Q: A tyrosine on one strand of the target, a DUF4288 domain-containing protein from Capnocytophaga, lies against two helices of a 91-residue minibinder.

The target sequence is: MNYYIALVLLETENLVSKVKTYDETTLSIKAFSVEQARELAIKYGKSCEANYKNGLGEDITIHFKQLIDVNQYLRDEYQDSVLELYSRHFEDLNSYSNFEKLYSK

The starting binder is: GSLSLDEVIDILGENLSDLAQKAADEIYAALRANPDLTEDDAEDIASDVLMDFADDVAEEYGVDDTSNLEAMVERLLAGMLGVIRNALALR

Backbone model:
């Protein structure tokens, strides 16, 4: 079995005001393959879906927006104070800047 | 006994709207009592709601090994961040 880091994006919408907010959640997944880890991350994201009413009685929804990334743990042994859990590759700086704008507030 | 991860996911998914509503209600009540409530305080409230639910599930299903249930509760608290932040935005 291997360990994976997955990033899941959840979107919360106020259905009255139409205001949307986003939460990126980092998961540690134990799986036999990256394909299985992806399936588990998606299932987890969908299990986070919910609806409720806020203090003003407005309908709020939380839904799974997308799976951002899944990467295998390269280190699973003791590490001093730092463990690399997550790594993302960009071919150039513009690609990174465009990604950051999509997920930054 | 124990619950499989798939069973825990299904139970939580079926109940998450109710849990989110309960967490929201408790956070709103706490905000009315203390407008300076912190995000950490609200997170503790949401965590208590999820932990109480996990205890109820363990009792209902006769679960002796709660490791999958506890692991899912810890992961689901991150999914409750939207509830926490939405509640705090209304203070």
């Amino acid at each position: 079995m291997n360990y994976y880091i997955a990033l899941v994006l959840l979107e919360t919408e106020n259905l009255v005001s139409k205001v949307k907010t986003y939460d990126e959640t980092t998961l540690s997944i134990k799986a036999f393959s990256v394909e299985q880890a992806r399936e588990l991350a998606i299932k987890y994201g969908k299990s986070c879906e919910a609806n409720y009413k806020n203090g003003l009685g407005e309908d709020i929804t939380i839904h799974f927006k997308q799976l951002i990334d899944v990467n295998q743990y390269l280190r699973d042994e003791y590490q001093d104070s730092v463990l690399e859990l997550y790594s993302r590759h960009f071919e150039d700086l513009n690609s990174y800047s465009n990604f950051e704008k999509l997920y930054s507030k | 006994g124990s619950l499989s991860l798939d069973e825990v996911i299904d139970i939580l998914g079926e109940n998450l709207s109710d849990l989110a509503q309960k967490a929201a209600d408790e956070i709103y009540a706490a905000l009315r009592a203390n407008p300076d409530l912190t995000e950490d305080d609200a997170e503790d409230i949401a965590s208590d709601v999820l932990m109480d639910f996990a205890d109820d599930v363990a009792e209902e299903y006769g679960v002796d090994d709660t490791s999958n249930l506890e692991a899912m509760v810890e992961r689901l608290l991150a999914g409750m961040l939207g509830v926490i932040r939405n509640a705090l935005a209304l203070r």

How do they meet?

A: That tyrosine, Tyr52, touches binder Ala20, Gln21 and Ala24 in helix 1 and Val83 in helix 3. Binder Ser17 and Gln21 hydrogen-bond to the target backbone on either side of it, while Asp6 and Arg85 form salt bridges with target Lys43 and Asp23. All structures and binding effects here are computed rather than measured.

Q: What happens with Ser17→Leu and Met72→Trp in the binder?

A: Predicted affinity is lower. Ser17 hydrogen-bonds to the backbone of target Asn51, and Met72, in helix 3, rests on target Tyr44. Leucine lacks serine's hydroxyl and tryptophan needs more room, but the variant cannot be placed reliably, so either explanation is tentative.

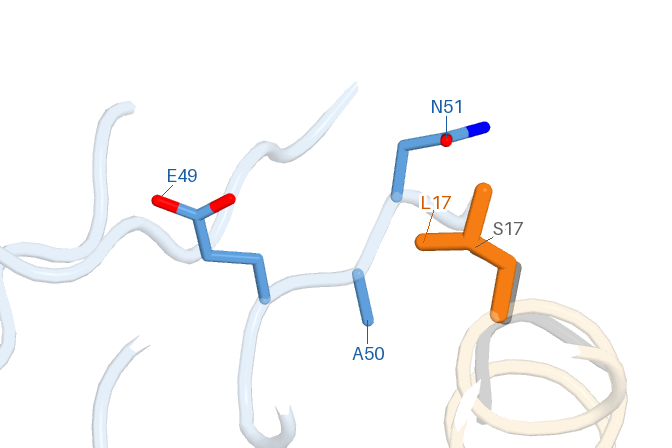
Ser17→Leu is overlaid on the earlier pose near target Glu49, Ala50 and Asn51, with the old side chain gray, the new one orange and the target blue. Each close-up shows one of several predicted models, with close polar atoms joined by dashes; the text goes by what most predictions agree on, which may be fewer bonds.

Q: And Ala20→Trp?

A: It is predicted to destabilize the complex. Alanine's methyl group sits against target Tyr52. The new pose is uncertain, but an indole ring probably needs more space than this spot offers.

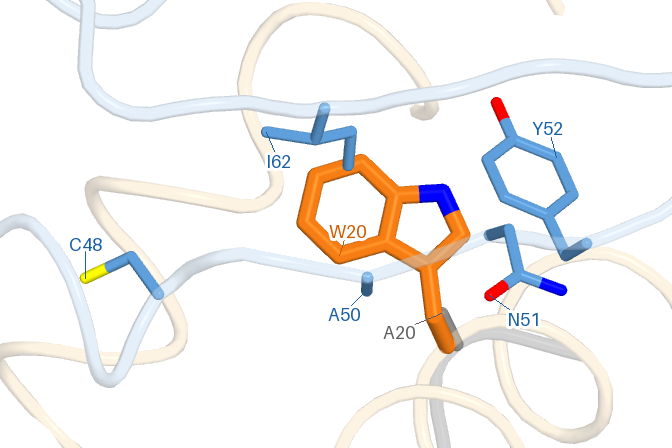
Ala20→Trp is overlaid on the earlier pose near target Ala50, Tyr52 and Ile62.

Q: What about Ala20→Arg?

A: The variant is inferior by the score, and the starting binder remains the working design. No dependable pose emerges. Since an aromatic and a charged replacement both fare worse beside target Tyr52, size is the likely shared problem.

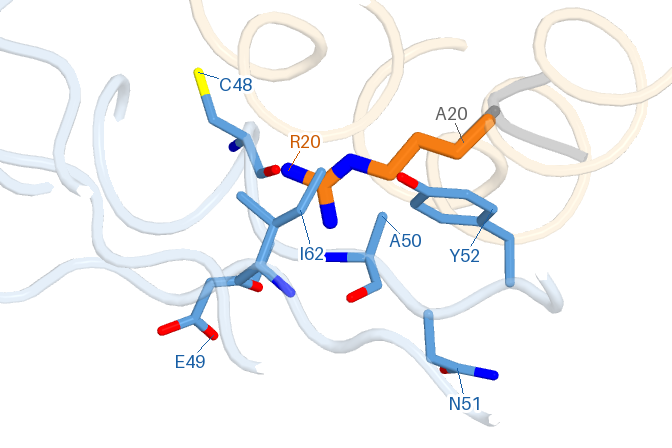
Ala20→Arg is overlaid on the earlier pose near target Cys48, Tyr52 and Ile62.

Q: How does Leu16→Ala fare?

A: Predicted affinity is far higher, and this becomes the working design. Leucine in helix 1 presses on target Cys48 and Ala50, whereas alanine only grazes the stretch from Ser47 to Ala50. Binder Tyr28 loses its contact with target Asn54 and its hydrogen bond to Gly55, and binder Met72 leaves target Tyr44. Those losses do not explain the gain; perhaps leucine keeps the helix from seating comfortably.

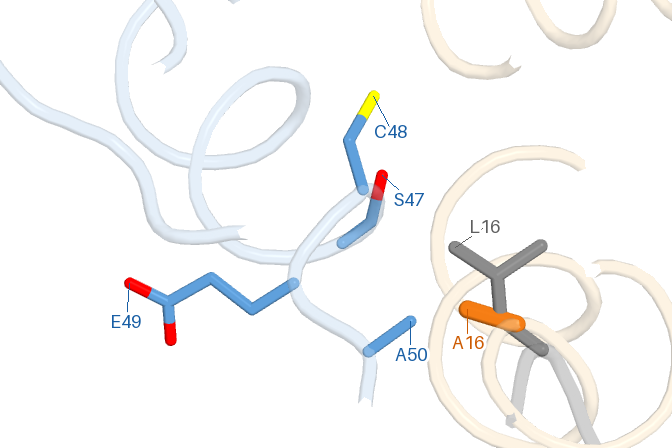
Leu16→Ala is shown with target Ser47, Cys48, Glu49 and Ala50.

Q: What follows from Gly13→Ala with Leu90→Pro?

A: The modelled interface deteriorates. Ala13 fills out a faint contact with target Ser47, but position 90 gives up target Asn54, Gly55 and Leu56. New contacts from binder Tyr28 and Gly82 do not compensate. Proline, which also disrupts helices, is the likelier cause, though it is not tested alone.

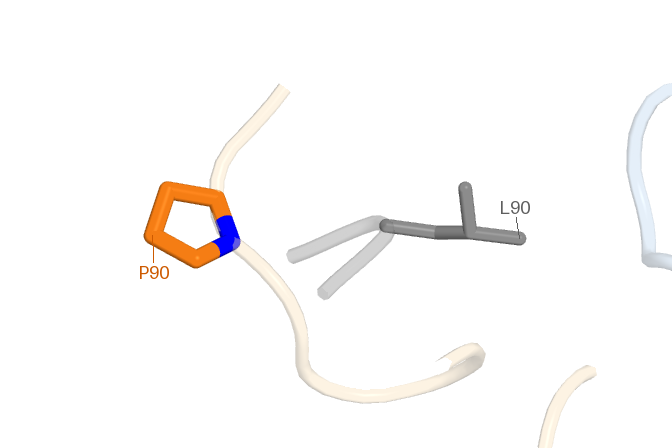
Leu90→Pro is shown with the old binder overlaid on the new pose.

Q: What does Arg75→Ala do?

A: Predicted affinity is about the same, so the mutation is not kept. This helix 3 position hydrogen-bonds to target Tyr44 through its backbone, which alanine preserves, and binder Leu12 gains contact with that ring. The arginine side chain appears dispensable.

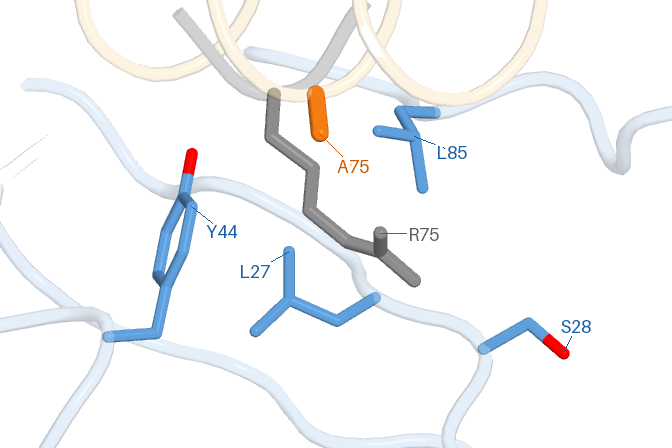
Arg75→Ala is shown with target Leu27, Ser28, Tyr44 and Leu85.

Q: And Ser17→Ala together with Tyr28→Phe?

A: The pair is predicted to destabilize the complex greatly. In the working design, Ser17 touches target Ala50 and bonds to the Asn51 backbone, while binder Tyr28 lies against target Gly55. Each mutation removes a hydroxyl. Losing serine's hydrogen bond is a plausible cause, but the pose is unreliable and the effects cannot be separated.

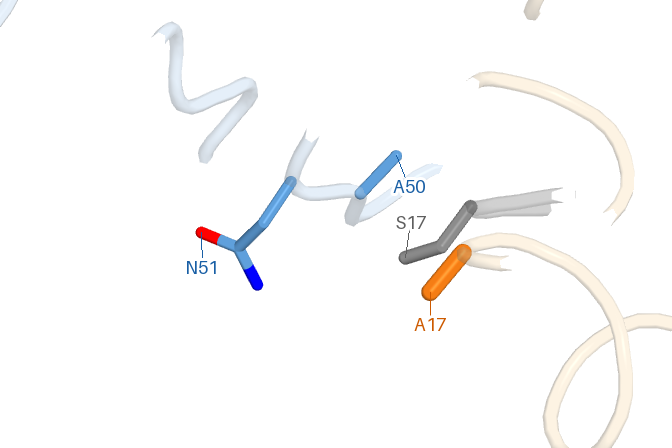
Ser17→Ala is shown with target Ala50 and Asn51.

Q: How about Ile9→Met and Val83→Leu?

A: They are inferior by the score. Position 9 still touches target Lys43 and Tyr44, and position 83 still meets target Tyr52. Binder Gln21 and Tyr28 even gain interactions, so the contacts leave this result unexplained.

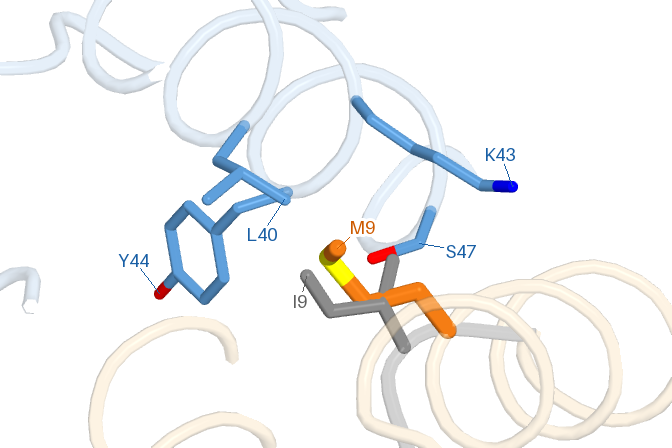
Ile9→Met is shown with target Leu40, Lys43, Tyr44 and Ser47.

Q: What comes of Gln21→Tyr with Leu81→Arg?

A: Predicted affinity is far lower, and the binder's placement becomes uncertain. Gln21 lies on target Tyr52 and hydrogen-bonds to the Lys53 backbone, a geometry tyrosine is unlikely to reproduce. Binder Leu81 touches target Asp23, where arginine's charge might seem suitable, but this trial cannot reveal its separate effect.

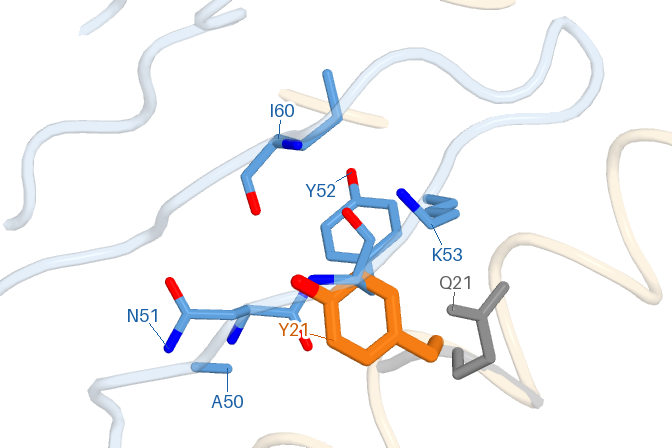
Gln21→Tyr is overlaid on the earlier pose near target Asn51, Tyr52 and Lys53.

Q: And Gly13→Ala with Ala16→Met?

A: The score is essentially level, and neither is carried forward. Ala13 rests on target Ser47 and Met16 on target Cys48, where the smaller residues hardly reach. Position 16 can evidently hold a longer side chain, perhaps because unbranched methionine adapts more readily than leucine.

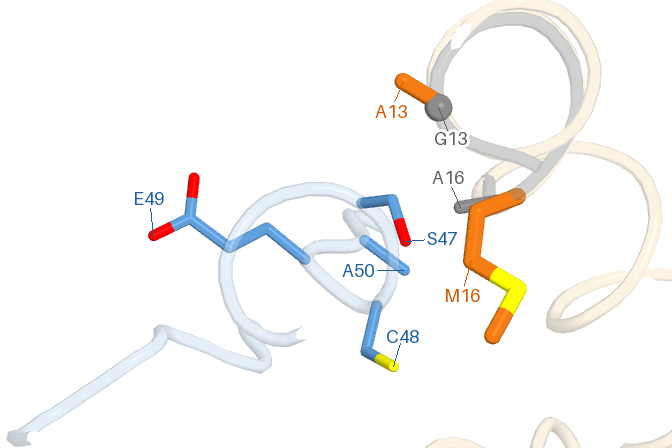
Ala16→Met and Gly13→Ala are shown with target Ser47, Cys48, Glu49 and Ala50.

Q: What if Gly13→Ala comes with Asp64→Glu?

A: Predicted affinity hardly moves, so the working design stands. Ala13 again meets target Ser47, with no apparent benefit. Binder position 64 lies in a loop and makes no lasting target contact with either acidic side chain.

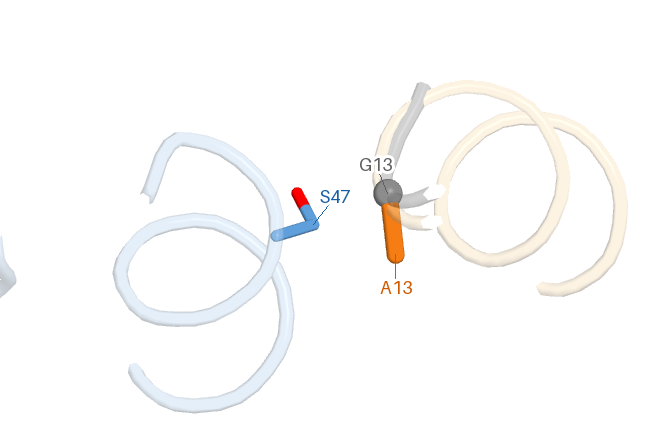
Gly13→Ala is shown with target Ser47.

Q: How do Arg75→Val and Leu81→Ala fare?

A: The modelled interface improves, and both join Ala16 in the working design. Val75 keeps the backbone hydrogen bond to target Tyr44 and adds packing against it, while Ala81 still touches target Asp23. A compact hydrophobic group may suit the ring, and less hydrophobic bulk may suit the carboxylate, but neither mutation is isolated.

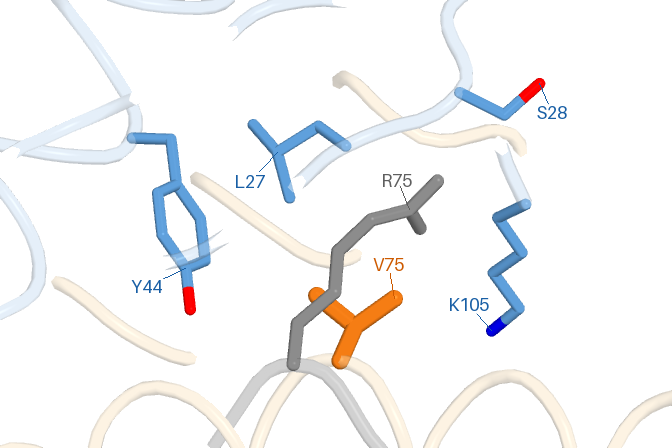
Arg75→Val is shown with target Leu27, Ser28, Tyr44 and Lys105.

Q: What about Gln21→Tyr with Tyr28→Leu?

A: The variant is far inferior by the score. It replaces both the amide that bonds to target Lys53 and the ring that lies on target Gly55. Either loss could matter, and the prediction is too uncertain to show the new contacts.

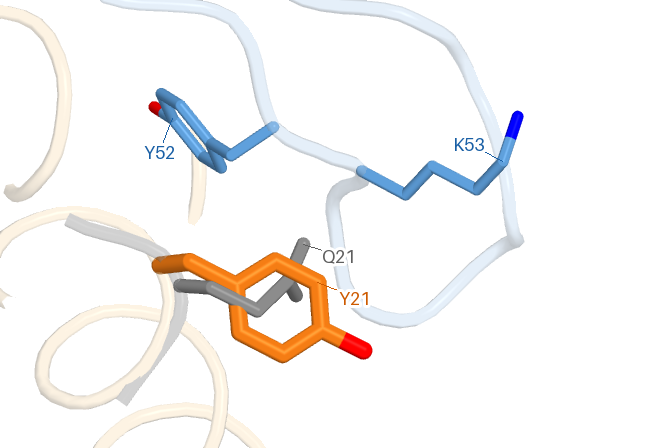
Gln21→Tyr is overlaid on the earlier pose beside target Tyr52 and Lys53.

Q: And Gln21→Ser alone?

A: It is predicted to destabilize the complex severely, leaving no trustworthy pose. This trial isolates position 21. Serine can form hydrogen bonds, but is probably too short to lie along target Tyr52 and reach the Lys53 backbone. Taken with the tyrosine variants, this suggests that glutamine's length and amide both matter.

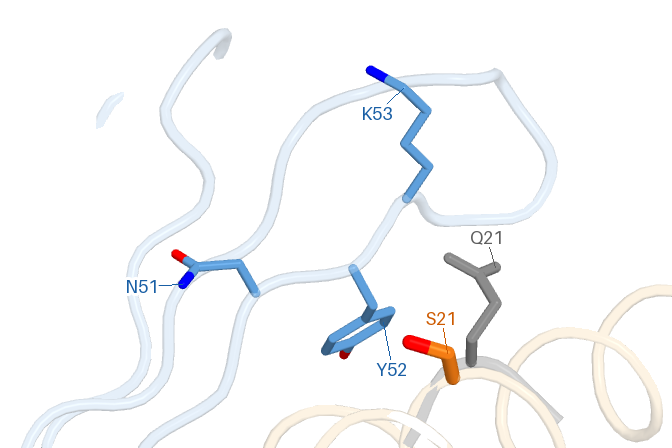
Gln21→Ser is overlaid on the earlier pose near target Asn51, Tyr52 and Lys53.

Q: What does Gln21→Tyr do alongside Ala71→Glu?

A: Predicted affinity is much lower, and the new arrangement is unresolved. Ala71, in helix 3, has no persistent target contact to lose, so suspicion falls mainly on removing glutamine from target Tyr52 and Lys53.

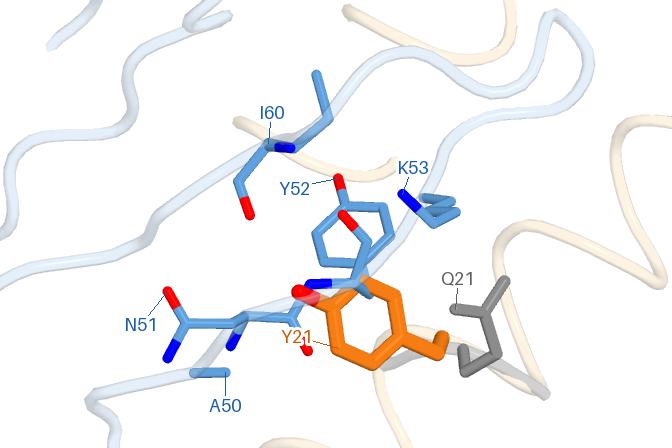
Gln21→Tyr is overlaid on the earlier pose near target Tyr52, Lys53 and Ile60.

Q: How about Ala24→His with Asn86→Glu?

A: The pair is predicted to stabilize the complex, and both enter the working design. Where Ala24 touches only target Tyr52, histidine also reaches Asn54 and hydrogen-bonds to the Gly55 backbone. In helix 3, Asn86 merely brushes the target, whereas the longer glutamate hydrogen-bonds to Tyr52 and Asn54 and rests against Ile60. Both seem to bring polar groups within reach of partners, though their shares of the gain are unknown.

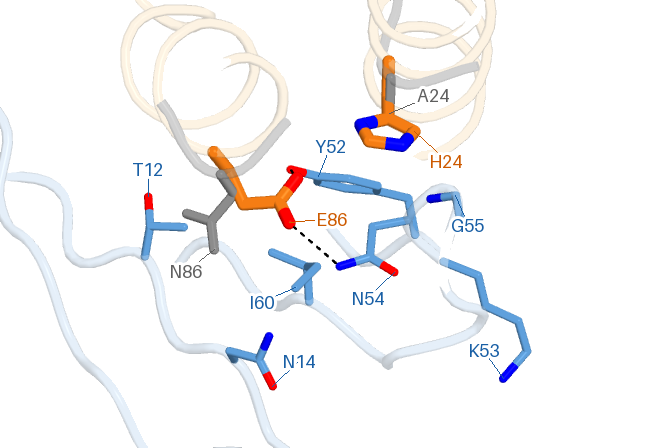
Asn86→Glu and Ala24→His are shown with target Tyr52, Asn54, Gly55 and Ile60.

Q: What happens with Gly82→Phe?

A: The modelled interface deteriorates. Glycine in helix 3 skims target Thr12, Asp23 and Tyr52, while phenylalanine presses on Asp23 and Ile62. Meanwhile binder Leu5 and Leu12 lose target Ile29 and Cys48, and binder Ile9 loses its backbone hydrogen bond to target Ser47. The ring may act as a wedge that shifts helix 1.

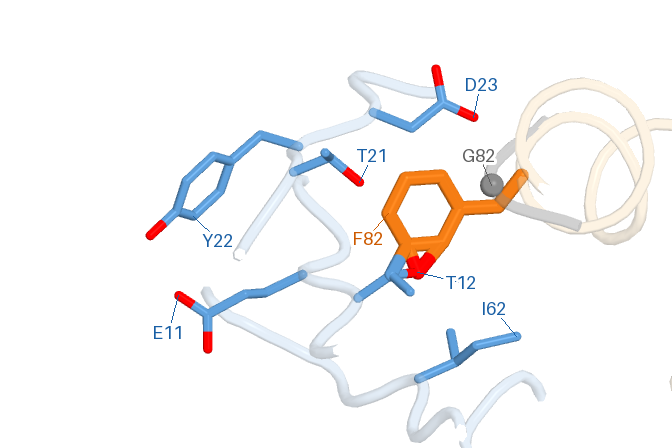
Gly82→Phe is shown with target Thr12, Asp23 and Ile62.

Q: And Ala16→Leu with Ala78→Thr?

A: Predicted affinity is lower. Leucine again presses on target Cys48 and Ala50, and binder position 78 trades a backbone hydrogen bond to target Thr25 for packing. Binder Leu5 loses target Ile29, and binder Ile9 loses target Tyr44 and its bond to Ser47. This fits the earlier cost of leucine, although threonine may contribute.

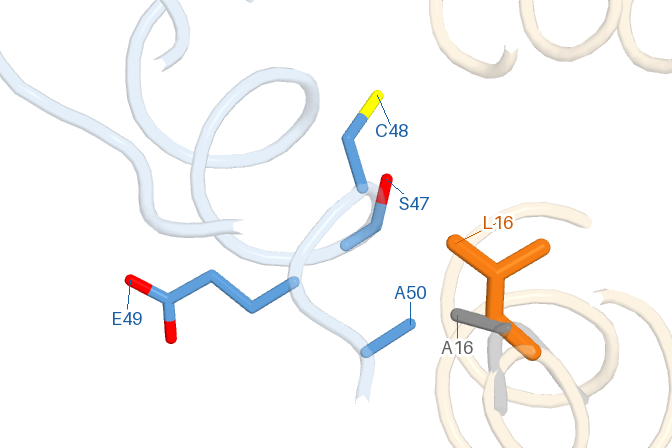
Ala16→Leu is shown with target Ser47, Cys48, Glu49 and Ala50.

Q: Which design ranks highest overall?

A: The one carrying Leu16→Ala, Ala24→His, Arg75→Val, Leu81→Ala and Asn86→Glu. It is far superior to the start by the score, and its interface is predicted with confidence.

Its sequence is: GSLSLDEVIDILGENASDLAQKAHDEIYAALRANPDLTEDDAEDIASDVLMDFADDVAEEYGVDDTSNLEAMVEVLLAGMAGVIREALALR

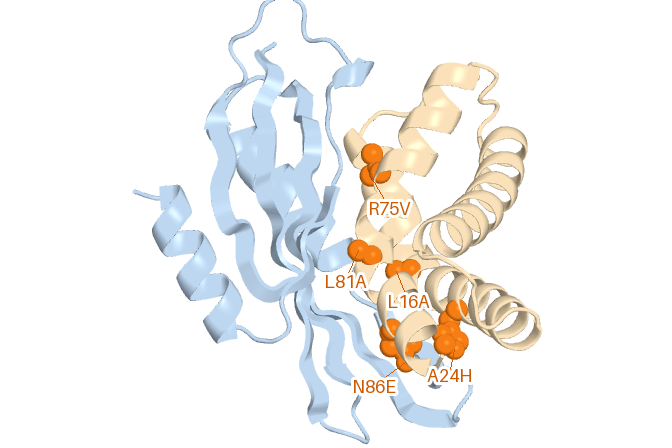
The whole final complex has the target in pale blue and the binder in pale orange, with side chains that differ from the start as orange spheres.

Q: What does this target want from a binder?

A: The predictions favor a close fit around target Tyr52, with hydrogen bonds to the neighbouring backbone. On the binder, that means glutamine at 21, a small residue at 20 and probably serine at 17, with Val83 against the ring and the polar pair His24 and Glu86 extending toward target Asn54.

Along the target's helix, they favor hydrophobic binder residues Ile9, Leu12 and Val75 around target Tyr44, and acidic Asp6 and Asp10 facing target Lys43. At target Asp23, binder Arg85 supplies a salt bridge, with Ala81 alongside. Alanine at binder position 16 gives the clearest single predicted gain.

They disfavor leucine at 16, bulk at 20 or 82, tyrosine or serine at 21, and probably proline at 90. Extra contact is no guarantee of higher predicted affinity, since a larger side chain can touch more of the target locally while contacts elsewhere are lost.